Client: The target is an ANR family transcriptional regulator from Pectobacterium, possibly just one domain of it: MYLGVKINTAYLTAANHAAEYERARDFTQAKMMWLAALRHANTKDSGWCELRAEFCEKWVNKIEVTNG

The starting design is a 93-residue minibinder: SNDEEELFELFMKLGDLFLELRQKAADKGEDLDKISKISNKALEFLQAVLDVLDGSINPSEIESLEFDEEEIEKIDPEIIKIMKKIKKIAKKR

Modelled complex:
């Protein structure tokens, strides 16, 4: 296979699920899905997964402080 | 805070836009290098914003960050619009 196109369906599936959890404000599940996406990420996408997982964890803590 | 809630919404919108771009390129069988280059620049910017929120760097360091606005705008002008909004909010703290 030499098409020069890198299609990563497993990554995109997991990343879209993570985004759905973020929109639902379920940051615990969103973080878990970003870490799942990371398992399928190429080197160019792995930094994005790590940032989004870290962002989800940060927002879980901020929401708890705001609500408490 | 209200600013942190707005940042969260903008971070989500930016993530949604990059996922959409990656999905469209994958659907068309296009090379992802251009989109990855821009998302990596956004990653550097967003990491700096998180560091400002943590108090690790000065908000003025956000002002000095450069990204390739013309190249990003060619791909999706909404992306650069959102990054500029995030930048303004991070400046205010």
């Amino acid at each position: 296979m030499y098409l020069g196109v890198k299609i990563n369906t497993a990554y995109l599936t997991a990343a879209n699920h993570a985004a759905e959890y973020e929109r639902a404000r379920d940051f615990t599940q969103a973080k878990m899905m970003w870490l799942a996406a990371l398992r399928h990420a190429n080197t160019k996408d792995s930094g994005w997964c790590e940032l989004r997982a870290e962002f989800c964890e940060k927002w879980v803590n901020k929401i708890e402080v705001t609500n408490g | 805070s209200n600013d942190e809630e707005e940042l969260f919404e903008l971070f989500m919108k930016l993530g949604d836009l990059f996922l959409e771009l990656r999905q469209k390129a994958a659907d068309k069988g296009e090379d992802l290098d251009k989109i990855s280059k821009i998302s990596n620049k956004a990653l550097e910017f967003l990491q700096a914003v998180l560091d400002v929120l943590d108090g690790s760097i000065n908000p003025s360091e956000i002002e000095s960050l450069e990204f390739d606005e013309e190249e990003i705008e060619k791909i999706d002008p909404e992306i650069i619009k959102i990054m500029k909004k995030i930048k303004k909010i991070a400046k205010k703290r």

Where does it sit?

Consultant: Its first two helices cover a mostly helical surface, where the target's F27, W48, L51, F55 and W59 lie among charged residues such as R23, R25, K44, R52, K58 and K62. Every structure and binding effect here is a model's prediction, not an experimental finding. Each variant is compared with the reference, the best design so far.

Client: Binder F11, in helix 1, packs on target F55 and makes a backbone hydrogen bond to target R52. How would you characterise F11M?

Consultant: Neutral: predicted binding is unaltered, so the reference stays. Methionine loses the hydrogen bond but still lies against F55, which suggests a ring is unnecessary.

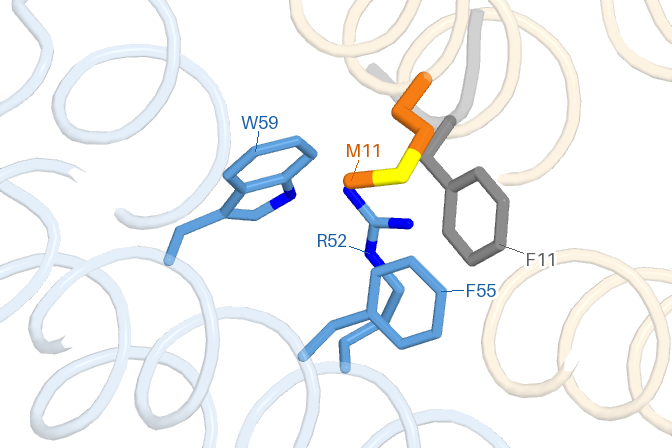
F11M near target R52, F55 and W59, with the old side chain gray, the new one orange and target residues blue. Throughout, dashed lines are the polar contacts of just the one model drawn; only those that persist from model to model count as bonds in the text.

Client: Does F11G, removing that side chain altogether, hold the target more tightly?

Consultant: Seemingly not; the predicted grip stays similar, and F11 remains. Glycine only grazes target W48 and R52, but binder L7 now reaches target F55 and may compensate.

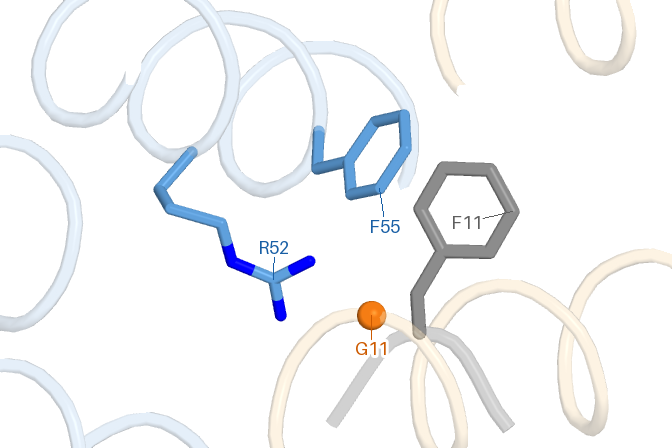
F11G beside target R52 and F55.

Client: In helix 2, binder L50 rests on target K58. Is binding worse or better with L50T?

Consultant: Neither, by prediction, so leucine stays. The shorter threonine hardly reaches K58, implying that this contact contributes little in this pose.

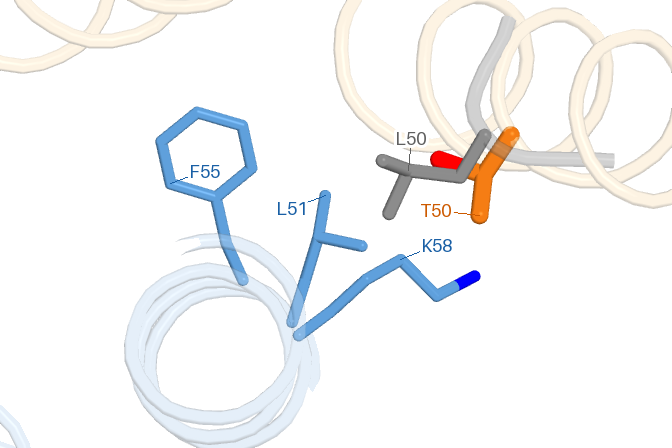
L50T with target L51, F55 and K58.

Client: Binder I38, also in helix 2, has no steady target contact. How does I38V rank against the reference?

Consultant: The variant is predicted to bind more strongly and becomes the reference. Valine makes no steady contact either, so the interface offers no explanation.

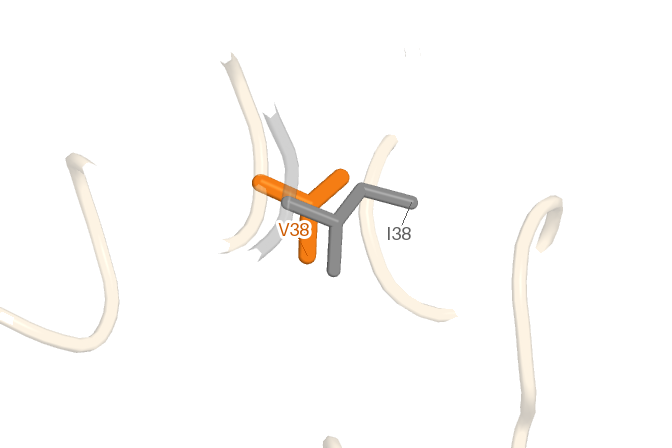
I38V, with no target residue near enough to draw.

Client: In this reference, binder E5 in helix 1 lacks a steady contact, while Q47 in helix 2 packs on target L51 and hydrogen-bonds to target E54. Are E5P and Q47N together enhancing, neutral or detrimental?

Consultant: Enhancing for predicted affinity, and both carry forward. P5 just brushes target R25, while N47 hydrogen-bonds to the backbone of target L51 and F55 and packs on E54, F55 and K58. The pose shifts, pairing binder E4 with target R25 and binder E9 with target R23. The new fit may explain the gain, but neither replacement can be credited alone.

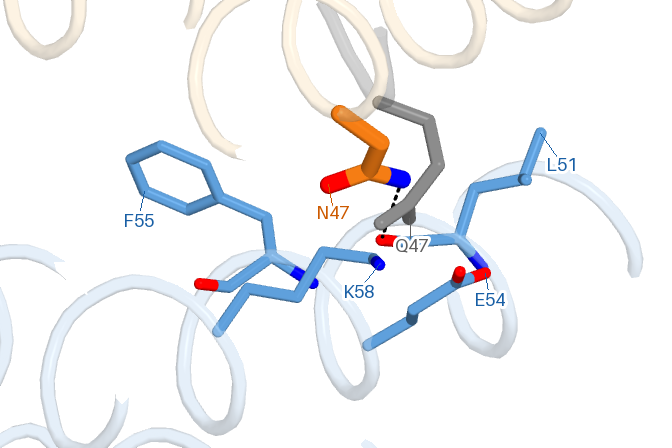
Q47N with target L51, E54, F55 and K58, the old binder overlaid on the new pose.

Client: Binder L7 in helix 1 touches target W59, and binder E44 in helix 2 touches target L51. Does binding get worse or better with L7Y plus E44H?

Consultant: Much worse, the model predicts, and both are dropped. H44 still meets L51, but Y7 has no steady contact, and binder N40 also loses L51. Tyrosine may fit poorly beside W59, though the two effects cannot be separated.

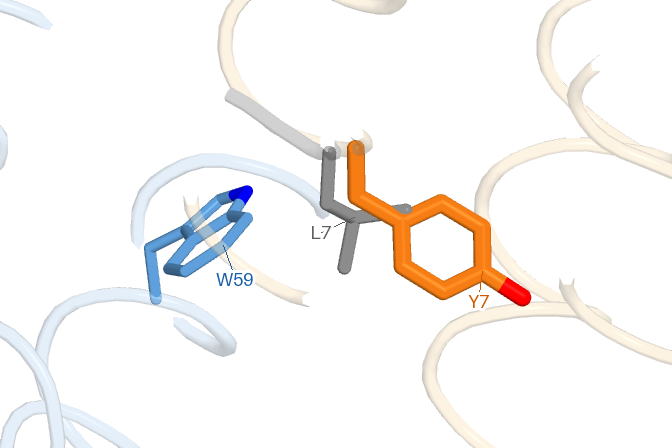
L7Y near target W59.

Client: Binder F8, in helix 1, lies against target R23, R25, F27 and W59. What is the effect of F8A?

Consultant: Very unfavourable: predicted binding suffers badly, so F8 stays. The variant has no reliable pose. Alanine presumably cannot fill the space among those aromatic rings and arginine side chains.

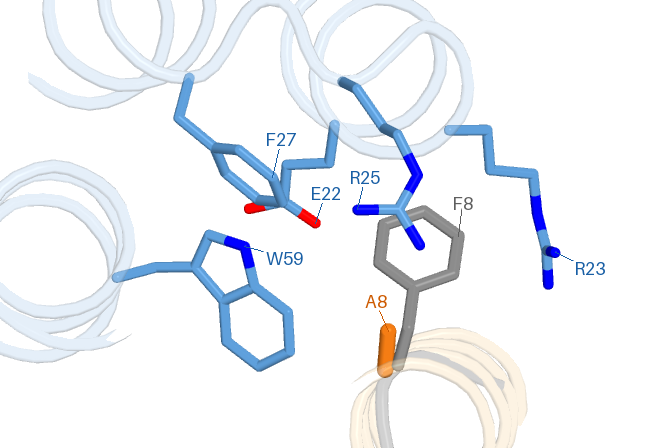
F8A, overlaid on the earlier design's pose, with target E22, R23, R25, F27 and W59.

Client: Binder L43, in helix 2, packs on target W48, L51 and R52. Does L43Q hold on more tightly?

Consultant: Seemingly yes, in the model, making it the new reference. Glutamine keeps all three contacts and adds hydrogen bonds to W48 and R52. Tryptophan and arginine both carry hydrogen-bond donors, so this apparently greasy spot probably rewards an amide that can accept from them.

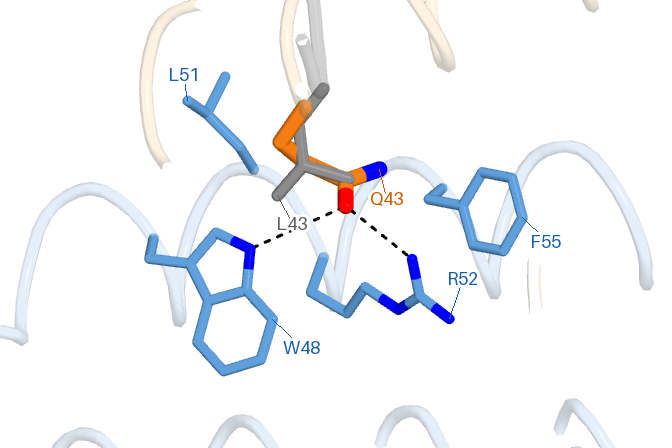
L43Q among target W48, L51, R52 and F55.

Client: Binder F11 now touches target W59 as well as F55, and keeps its backbone bond to target R52. Is F11I worse or better?

Consultant: Better, by prediction, and it is adopted. Isoleucine packs on the same two rings, while binder M12 gains target F27 and binder D51 forms a salt bridge with target K62. Its compact shape may let the neighbours settle. Methionine and glycine were neutral in the earlier pose, so simply being smaller may not suffice.

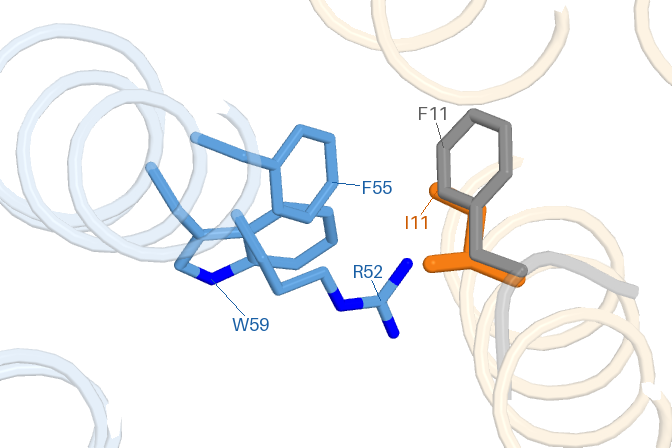
F11I with target R52, F55 and W59.

Client: Binder D33, in helix 2, packs on target K44 and forms a salt bridge with it. Which binds more strongly, D33L or the reference?

Consultant: The reference is predicted to, and it stands. Leucine scarcely contacts K44, and binder D51 loses its bridge to target K62. The likely cost is removing the lysine's negative partner.

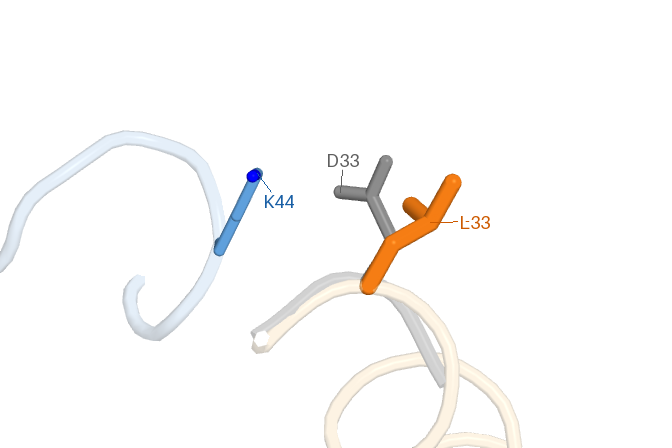
D33L beside target K44.

Client: Binder N40, in helix 2, hydrogen-bonds to the backbone of target W48 and packs on target L51. How would you classify N40K?

Consultant: Enhancing, in computed affinity, so it joins the reference. Lysine gives up the hydrogen bond and lies across target G47 and L51, while binder L19 gains target N16. Its long carbon chain may cover the surface that glycine leaves open.

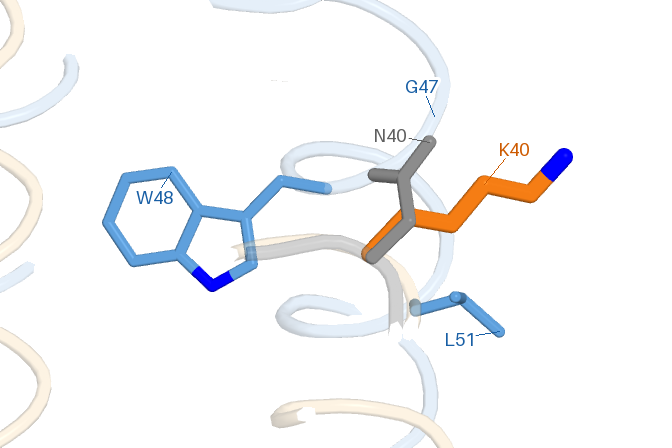
N40K with target G47, W48 and L51.

Client: Binder L50 now contacts target F55, K58, W59 and I63. Can you tell me whether L50Y makes binding worse or better?

Consultant: Most likely worse, on the prediction, so L50 stays. Tyrosine hydrogen-bonds to the backbone of target K58 and trades I63 for K62, but binder E4, N47 and D51 each lose a contact. The ring may crowd its neighbours, a problem the small threonine would not have had earlier.

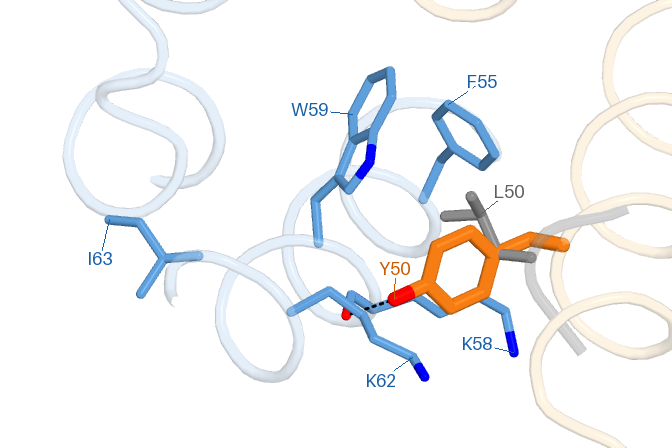
L50Y among target F55, K58, W59, K62 and I63.

Client: Binder Q43 hydrogen-bonds to target W48 and R52, and packs on both and on L51. How would you characterise Q43I?

Consultant: Strongly unfavourable: predicted binding falls sharply, and glutamine is kept. Isoleucine retains the packing and adds target F55, but both hydrogen bonds vanish, and binder L19 loses W48. With leucine also ranking below glutamine, those bonds probably matter more than extra nonpolar contact.

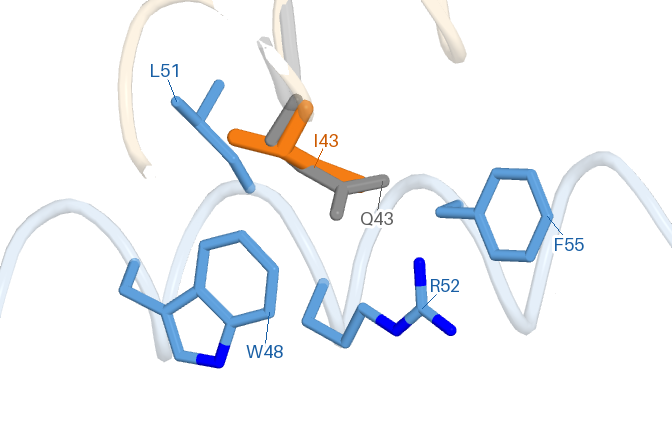
Q43I with target W48, L51, R52 and F55.

Client: Binder F8 now touches target E22 along with R23, R25, F27 and W59. Does F8E grip more tightly?

Consultant: Seemingly not; the modelled grip loosens greatly, so F8 remains. Glutamate forms a salt bridge with R25 and still touches W59, but loses the other three, and binder E4 loses its own bridge to R25. As with alanine, the missing ring is the likely cause, and charge does not make up for it.

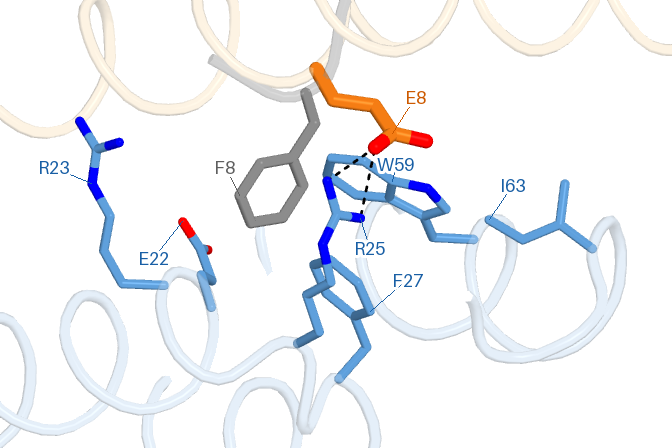
F8E among target E22, R23, R25, F27, W59 and I63.

Client: Binder D16, in helix 1, forms a salt bridge with target R23. Is binding worse or better with D16N?

Consultant: Predicted to be worse, so aspartate stays. Asparagine only skims target A19 and R23. It is similar in shape but uncharged, which points to the charge as what counts.

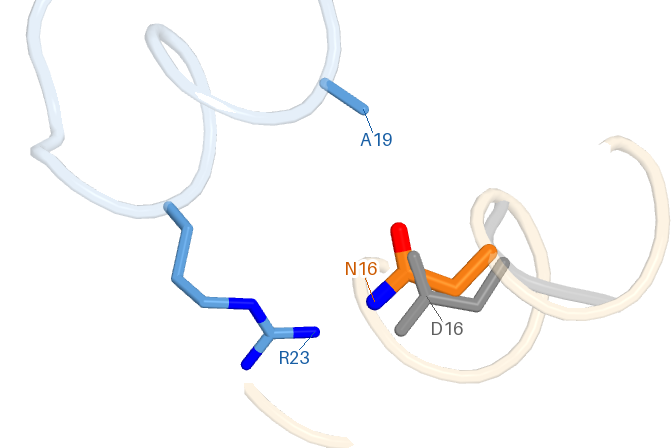
D16N near target A19 and R23.

Client: Binder E9, in the same helix, also pairs with target R23. How does E9S rank against the reference?

Consultant: They look equivalent in predicted binding, and the reference is unchanged. Serine makes no steady contact, so this bridge seems dispensable, perhaps because binder D16 is still available to R23.

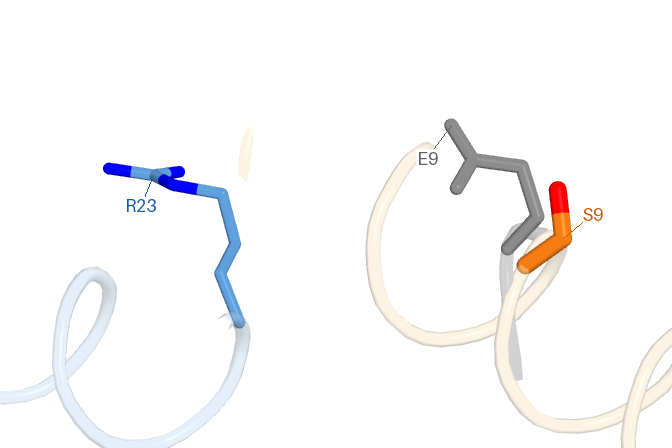
E9S near target R23.

Client: Binder D54, in helix 2, packs on target K62 and forms a salt bridge with it. Is D54S enhancing, neutral or detrimental?

Consultant: Neutral for predicted affinity, so D54 stays. Serine has no lasting target contact, but binder D51 also pairs with K62 and may cover the loss.

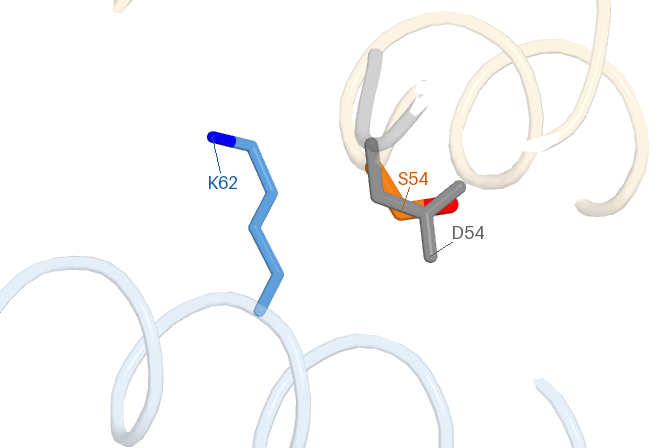
D54S near target K62.

Client: Which design is best overall?

Consultant: The one carrying E5P, F11I, I38V, N40K, L43Q and Q47N. It is predicted to bind far better than the start, with a confidently modelled interface.

Its sequence is: SNDEPELFELIMKLGDLFLELRQKAADKGEDLDKISKVSKKAQEFLNAVLDVLDGSINPSEIESLEFDEEEIEKIDPEIIKIMKKIKKIAKKR

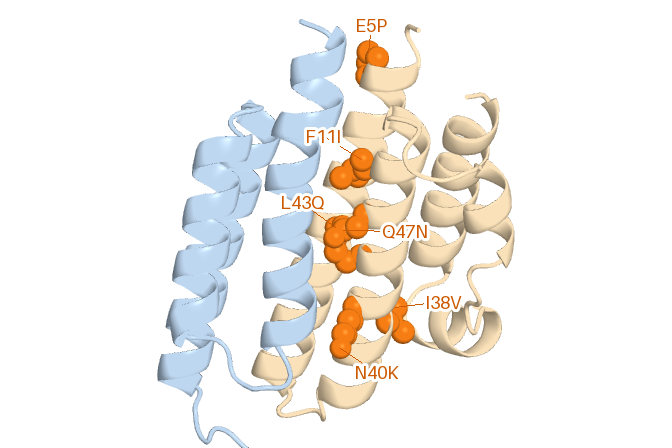
The final complex, with the target pale blue, the binder pale orange and side chains that differ from the start as orange spheres.

Client: So what does this target want from a binder?

Consultant: The predictions favour two anchors: phenylalanine at binder position 8, against target E22, R23, R25, F27 and W59, and glutamine at 43, hydrogen-bonding to target W48 and R52. Around them, they favour isoleucine at 11 and leucine at 50 on target F55, lysine at 40 over target G47 and L51, and aspartates at 16 and 33 facing target R23 and K44. The binder's P5 and N47 are supported only as a pair, and V38 helps for no evident reason. The acids at 9 and 54 each look optional.

They argue against a small or acidic residue at 8, a purely nonpolar one at 43, tyrosine at 50, removing the charge at 16 or 33, and combining L7Y with E44H.